# Editing a minibinder against ApaG

The target is the Co2+/Mg2+ efflux protein ApaG from Bacteroidota, or possibly one domain of it.

Target sequence: MPMTSDLSSKVTEGIRVNVRCTYVHDESSPRHHYFLFAYKISIINESPFPVQLLRRCWHITDGYGQKREVKGKGVIGKQPHIPPGQSHEYVSGVDFTGPIGRMQGHYIMKRTTDNSLLKVEIPPFVLCYPFLNN

Starting binder sequence: VRKIFALIREAAKIIKKVAELEKRSGDDGDPSEEIKQAASEAFEQLAREITREERQNPKVSTLARMFYALIRKARRRFLLP

A model of the two together, with the target as the first chain:
């Protein structure tokens, strides 16, 4: 999937989260208020400790100011283990009723050596329909 | 118009099937996320077909609107970000 947006990146306790997103033209319908975006996330373990992704939490705001929170187990049906120096990558989607939205959130991860929990931040990113009329 | 109704009916069948499978499953070891992914791919295919049909026949805009409302509802319930 081609990703043409700017990279958003944030590091929490040696865990780097990178996000790129794109508008999905062929599966969206602006005239019917259905704006579909895909985003690609790379989680890179730059720490010396193995981690496991357990849960995700999203805070999503549309262009009308309406907010929703999405919490769930894993990502795309997986709770990946990410050893030091390695990464996990996935693509997911989000829809809005308008041409602009914003997402941010965090993962809950476990350091598998001592079972401690981490709150790994996801960098905020904007999802914007590329053919806006003023 | 008949093609759009068929596509809407197919979308409704997928939603019903996903809901039934999630209800039976309910467990952490459940393949429900895989089922949700398969449903997402099916909806993407249907959306492309609906868009093509509406382009050829603008009179079906109301029916297309019904389809996109259905997809949005399904994504908010089953296909979470």
């Amino acid at each position: 999937m081609p990703m043409t947006s700017d990279l958003s990146s944030k590091v929490t306790e040696g865990i780097r989260v990178n996000v790129r997103c794109t508008y999905v033209h062929d599966e969206s319908s602006p005239r019917h208020h259905y704006f579909l975006f895909a985003y690609k996330i790379s989680i890179i373990n730059e720490s010396p400790f193995p981690v496991q992704l357990l849960r995700r939490c999203w805070h999503i705001t549309d262009g009308y100011g309406q907010k929703r929170e999405v919490k769930g187990k894993g990502v795309i049906g997986k709770q990946p283990h990410i050893p030091p120096g390695q990464s996990h990558e996935y693509v997911s989607g989000v829809d809005f009723t308008g041409p602009i939205g914003r997402m941010q959130g965090h993962y809950i991860m476990k350091r598998t050596t001592d079972n401690s929990l981490l709150k790994v931040e996801i960098p905020p990113f904007v999802l914007c329909y590329p053919f806006l009329n003023n | 118009v008949r093609k759009i109704f068929a596509l809407i009916r197919e979308a409704a069948k997928i939603i019903k099937k996903v809901a039934e499978l999630e209800k039976r499953s309910g467990d952490d070891g459940d393949p429900s996320e895989e089922i949700k992914q398969a449903a997402s791919e099916a909806f993407e295919q249907l959306a492309r077909e609906i868009t093509r049909e509406e382009r050829q026949n603008p009179k079906v805009s109301t029916l297309a609107r019904m389809f996109y409302a259905l997809i949005r509802k399904a994504r908010r319930r089953f296909l979470l970000p």

Every structure and outcome here is computed, and none is measured in a laboratory.

## Glu44Ile, Tyr68Lys and Arg72Lys

Do the binder edits Glu44Ile, Tyr68Lys and Arg72Lys gain or lose affinity relative to the starting sequence, our first template? They lose predicted affinity, and the design has no reliable placement on the target.

In the template, Glu44 on helix 2 lies against the like-charged target Glu27. On helix 3, Tyr68 rests on target Ser29, His32 and Tyr34, while Arg72 hydrogen-bonds to the backbone of target His32 and His33. Lysine offers neither a ring nor arginine's broad bonding group, but no single edit can be blamed.

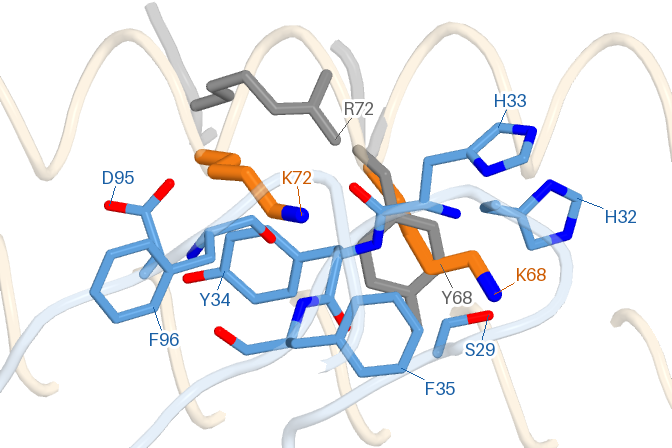
Arg72Lys and Tyr68Lys are overlaid on the template's pose near target Ser29, His32, His33 and Tyr34, with old side chains gray, new ones orange and target residues blue. Only one of the repeated predictions is pictured each time, with dashes for its possible hydrogen bonds; some don't hold up in repeat predictions, and the text doesn't count them.

## Pro81Asp

Would Pro81Asp tighten or loosen the grip on the target? It is predicted to loosen it, leaving the pose uncertain.

The binder's terminal proline nestles against target Ile60, Val70 and Val94, and its backbone hydrogen-bonds to target Arg56. A charged aspartate probably suits this greasy patch poorly.

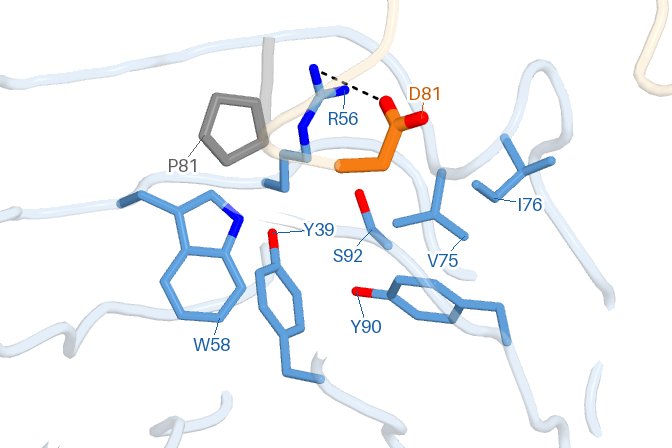
Pro81Asp is shown with target Arg56, Trp58 and Ser92.

## Arg72Tyr

Does Arg72Tyr favour or disfavour binding? It disfavours predicted binding, and no convincing pose emerges.

Besides bonding to the target backbone, binder Arg72 leans on target Thr97. A rigid, neutral tyrosine likely cannot reproduce its reach and hydrogen bonding.

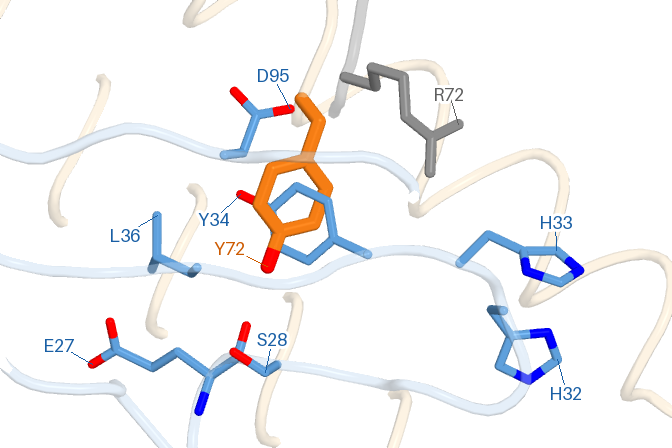
Arg72Tyr is overlaid on the template's pose near target His32, His33, Tyr34 and Asp95.

## Ser40Lys

Could Ser40Lys boost affinity? Yes, predicted binding improves, and this design becomes the template.

Neither side chain at this helix 2 position keeps a steady hold on the target, so any effect seems indirect. Elsewhere, binder Glu33 gains a hydrogen bond to the backbone of target Gly77, and binder Arg72 gains a salt bridge with target Asp95.

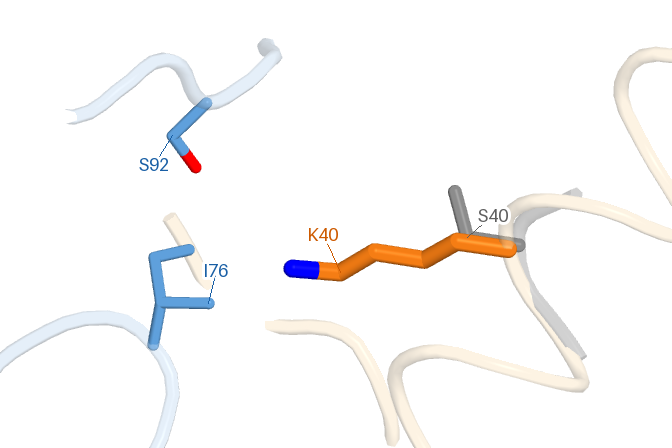
Ser40Lys is shown with target Ile76 and Ser92.

## Arg72Tyr with Lys40 in place

Does Arg72Tyr outperform the template that carries Lys40? No, its predicted binding is far weaker, with no dependable pose.

Here binder Arg72 pairs with target Asp95, bonds to the backbone of target His33 and touches target Thr97. Tyrosine cannot form that salt bridge, which may explain the heavy cost.

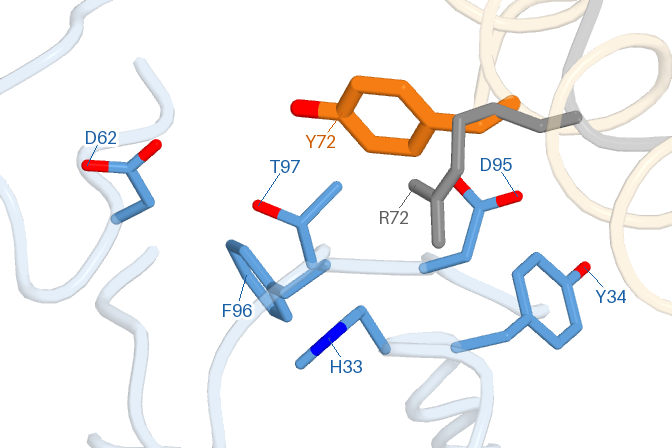
Arg72Tyr is shown with target His33, Asp95 and Thr97.

## Arg65His

Does Arg65His gain or lose affinity? It makes a large predicted gain and is carried forward.

On helix 3, Arg65 only grazes target His32, whereas histidine settles against it. A compact ring plausibly fits there better than a long, flexible chain. Other contacts shift too: binder Asp28 engages target Arg55 and Lys73, and binder Asp30 meets target Arg56, while binder Glu33 lets go of target Gly77.

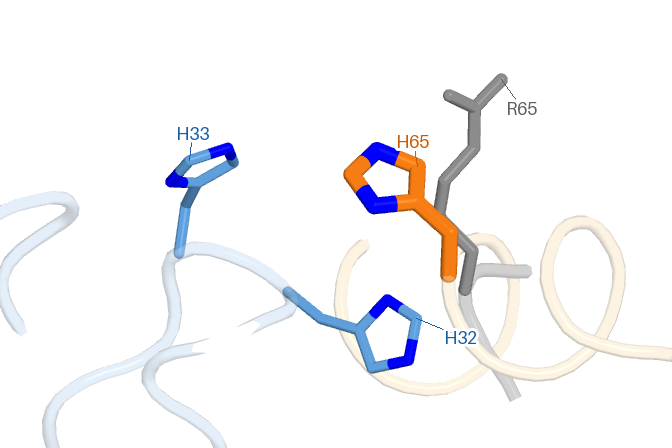
Arg65His is shown with target His32 and His33.

## Glu44Ala

Would Glu44Ala tighten or loosen the grip? The prediction is a tighter grip, so Ala44 joins the template.

Alanine still touches target Glu27 but no longer sets one negative charge beside another, the likely source of the benefit. Binder Arg48 regains its packing against target Asp26. The recent contacts of binder Asp28 and Asp30 disappear, suggesting that they are dispensable.

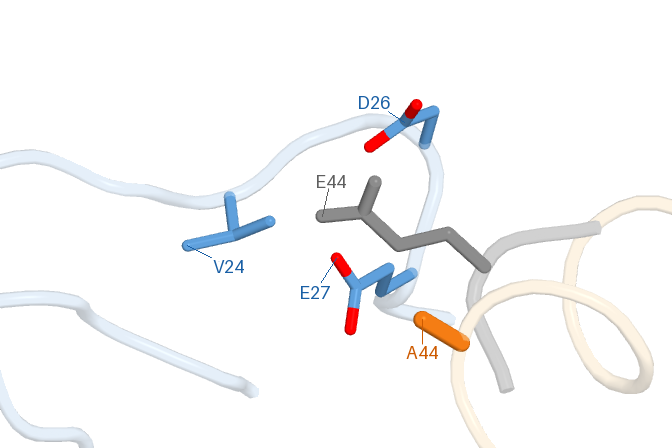
Glu44Ala is shown with target Val24, Asp26 and Glu27.

## Glu33Ala

Does Glu33Ala favour or disfavour binding? It does neither in the prediction, and the template stays.

Glu33, on helix 2, lies against target Ile76 and Gly77, which alanine only brushes. That contact apparently contributes little.

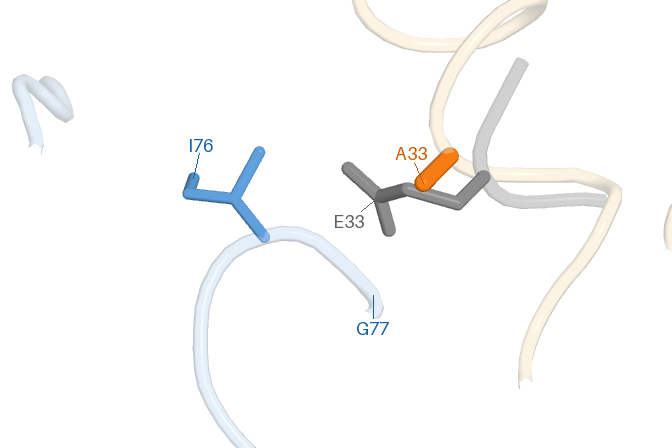
Glu33Ala is shown with target Ile76 and Gly77.

## Glu33Arg, Arg48Ala and Glu54Lys

Could Glu33Arg, Arg48Ala and Glu54Lys together boost affinity? No, predicted binding falls sharply, and the binder finds no settled position.

All lie on helix 2. Ala48 cannot keep arginine's salt bridge with target Asp26. Glu54 pairs with target Arg31 and hydrogen-bonds to target His32, so lysine would turn attraction into repulsion. Either change could hurt, and neither can be separated from placing arginine by target Ile76.

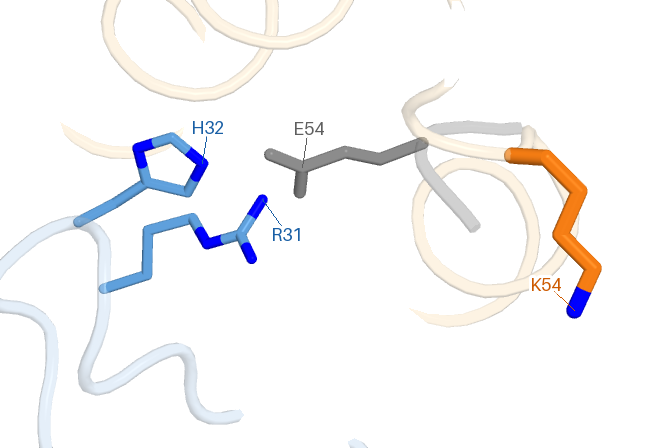
Glu54Lys is overlaid on the template's pose near target Arg31 and His32.

## Glu33Ile, Ala44Ser and Arg76Lys

Does a design with Glu33Ile, Ala44Ser and Arg76Lys outperform the template? No, it is predicted to bind far less well.

Binder Ile33 keeps the contact with target Ile76 and Gly77, and binder Ser44 adds a hydrogen bond to target Glu27. On helix 3, however, Arg76 grips both the side chain and backbone of target Asp95, while lysine holds nothing steadily. That makes Arg76Lys the leading suspect, though it is not tested alone. Keeping the charge need not keep the contact.

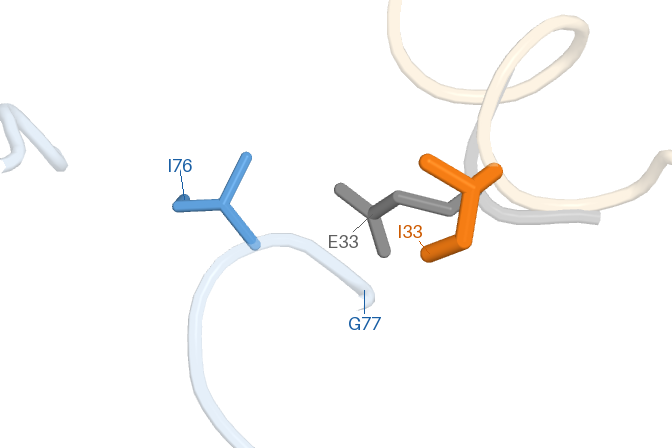
Glu33Ile is shown with target Ile76 and Gly77.

## Leu80Pro

Does Leu80Pro gain or lose affinity? It loses predicted affinity and is set aside.

Leu80, in the binder's tail, rests on target Val70. Proline merely skims target Arg56, Val70 and Ser92, probably because it has less reach and constrains the backbone.

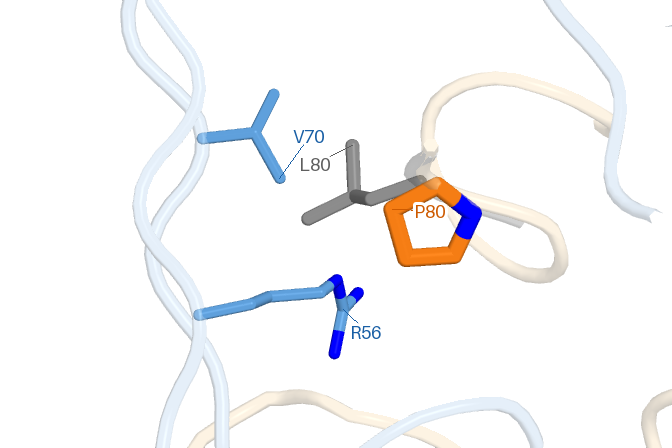
Leu80Pro is shown with target Arg56 and Val70.

## Ala19Ile, Thr51Lys and Tyr68Phe

Would Ala19Ile, Thr51Lys and Tyr68Phe tighten or loosen the grip? They are predicted to tighten it, and all enter the template.

On helix 2, Lys51 reaches where threonine does not, hydrogen-bonding to the backbone of target His25 and Ser28. Binder Phe68 keeps the ring contacts with target Ser29, His32 and Tyr34, so the hydroxyl seems unnecessary. Position 19, on helix 1, stays off the interface. Binder Arg75 also gains a salt bridge with target Asp95. Lys51 offers the most direct explanation, but the credit belongs to the group.

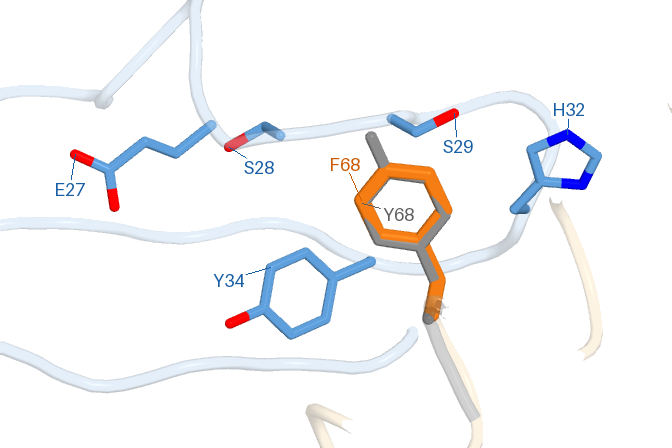
Tyr68Phe is shown with target Ser29, His32 and Tyr34.

## Ala6Arg, Ile15Leu and Lys36Arg

Do Ala6Arg, Ile15Leu and Lys36Arg favour or disfavour binding? They disfavour it in the prediction and are dropped.

The helix 1 positions, 6 and 15, have no lasting target contact before or after. Arg36, on helix 2, newly touches target Ile76, while binder Glu33 trades target Gly77 for a salt bridge with target Lys78. These mixed shifts do not clearly explain the decline.

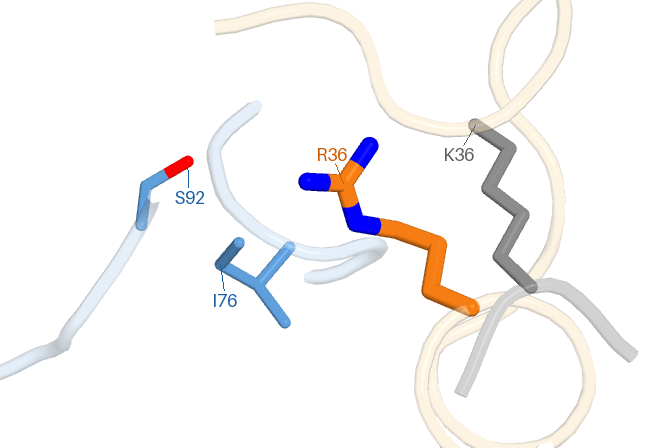
Lys36Arg is shown with target Ile76 and Ser92.

## Lys3Glu, Ile71Leu and Leu80Pro

Could Lys3Glu, Ile71Leu and Leu80Pro boost affinity? No, they reduce predicted binding.

Binder position 3 stays clear of the target, and Leu71 on helix 3 touches target Tyr34 as isoleucine does. Binder Pro80 again gives up leucine's firm contact with target Val70. Since that edit is unfavourable alone, it probably contributes here.

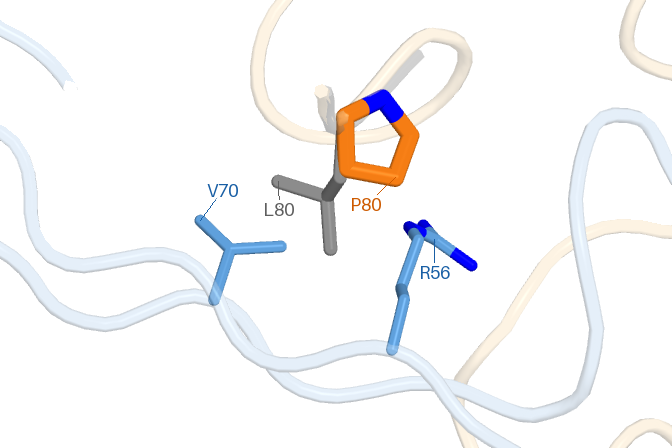
Leu80Pro is shown with target Arg56 and Val70.

## Gln45Ser

Does Gln45Ser outperform the template? No, their predicted binding is about level, and Gln45 stays.

Neither residue at this helix 2 position engages the target steadily. Binder Glu33 loses its hydrogen bond to target Gly77 at no evident cost.

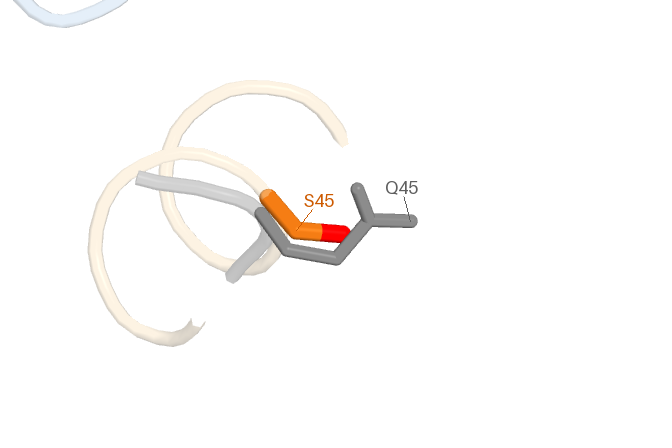
Gln45Ser is shown with no target residue near enough to draw.

## Arg48Phe

Does Arg48Phe gain or lose affinity? It suffers a large predicted loss.

Binder Arg48 forms salt bridges with target Asp26 and Glu27, whereas phenylalanine makes no stable contact. Nearby, binder Ala47 slips off target Glu27, and binder Lys51 stops packing against target Ser28. The arginine appears to anchor helix 2 to this acidic stretch.

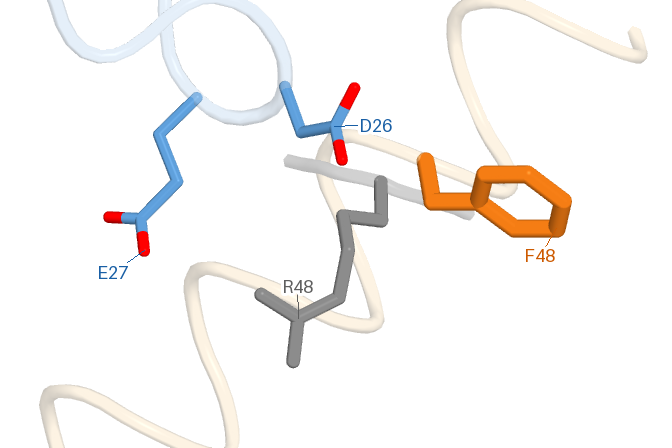
Arg48Phe is shown with target Asp26 and Glu27.

## Ala44His, His65Asn and Phe68Met

Would Ala44His, His65Asn and Phe68Met tighten or loosen the grip? They are predicted to loosen it greatly, leaving no trustworthy pose.

Binder His65 and Phe68 both set rings against target His32, and neither replacement is aromatic. Histidine at binder position 44 may also crowd target Glu27. The individual costs remain unknown.

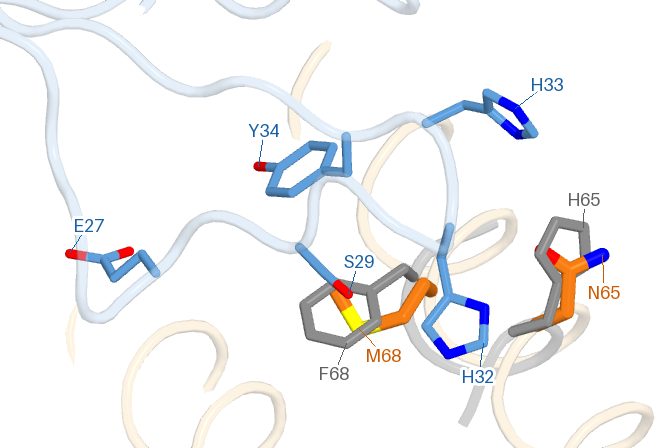
Phe68Met and His65Asn are shown with target Ser29, His32, His33 and Tyr34.

## Val18Gly, Phe43Leu and Leu46Ile

Do Val18Gly, Phe43Leu and Leu46Ile favour or disfavour binding? Predicted binding is about unchanged, so the template stands.

None of these positions on helices 1 and 2 holds the target, before or after. Binder Arg75 loses its salt bridge with target Asp95 and gains a hydrogen bond to target Tyr34, with little apparent net effect.

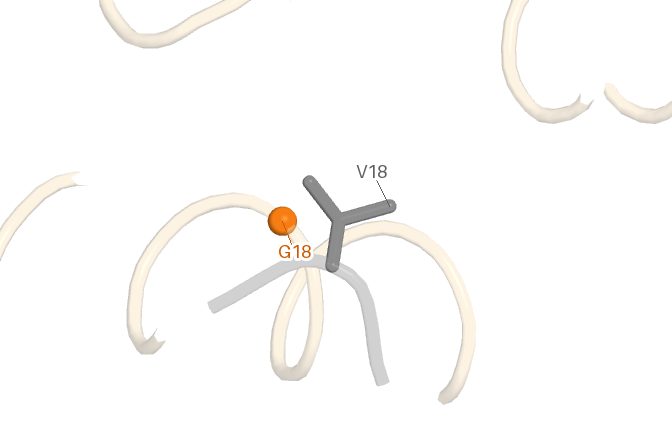
Val18Gly is shown with no target residue within drawing range.

## The resulting binder

The best design carries Ala19Ile, Ser40Lys, Glu44Ala, Thr51Lys, Arg65His and Tyr68Phe. It is predicted to bind far better than the starting sequence, with a confidently modelled interface.

Final binder sequence: VRKIFALIREAAKIIKKVIELEKRSGDDGDPSEEIKQAAKEAFAQLAREIKREERQNPKVSTLAHMFFALIRKARRRFLLP

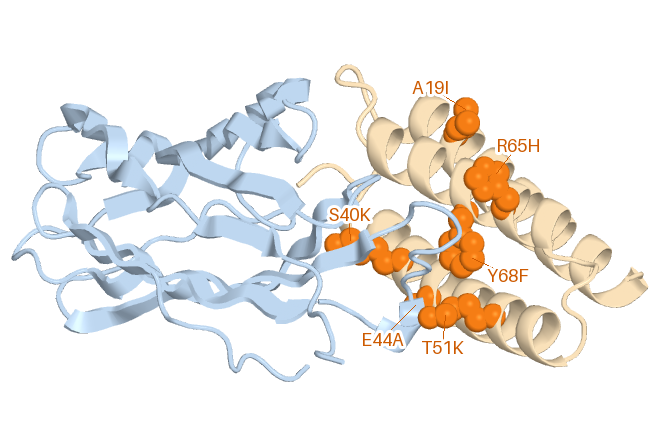
The whole final complex shows the target in pale blue, the binder in pale orange and side chains that differ from the start as orange spheres.

## What ApaG wants from a binder

Along helix 2, the predictions favour complementary charge: Arg48 facing target Asp26 and Glu27, with a small, neutral Ala44 beside it. Glu54 at target Arg31 and Lys51 at the target backbone also look useful, though neither is tested alone.

On helix 3, they favour rings at positions 65 and 68 against target His32, and arginines at 72, 75 and 76 around target Tyr34, Asp95 and Thr97. In the tail, they favour nonpolar Leu80 and Pro81 on the patch around target Val70.

The predictions argue against an acid at binder position 44, phenylalanine at 48, tyrosine at 72, proline at 80 and aspartate at 81, and less certainly against lysine at 76. Binder positions 33 and 45 tolerate the smaller side chains tried there.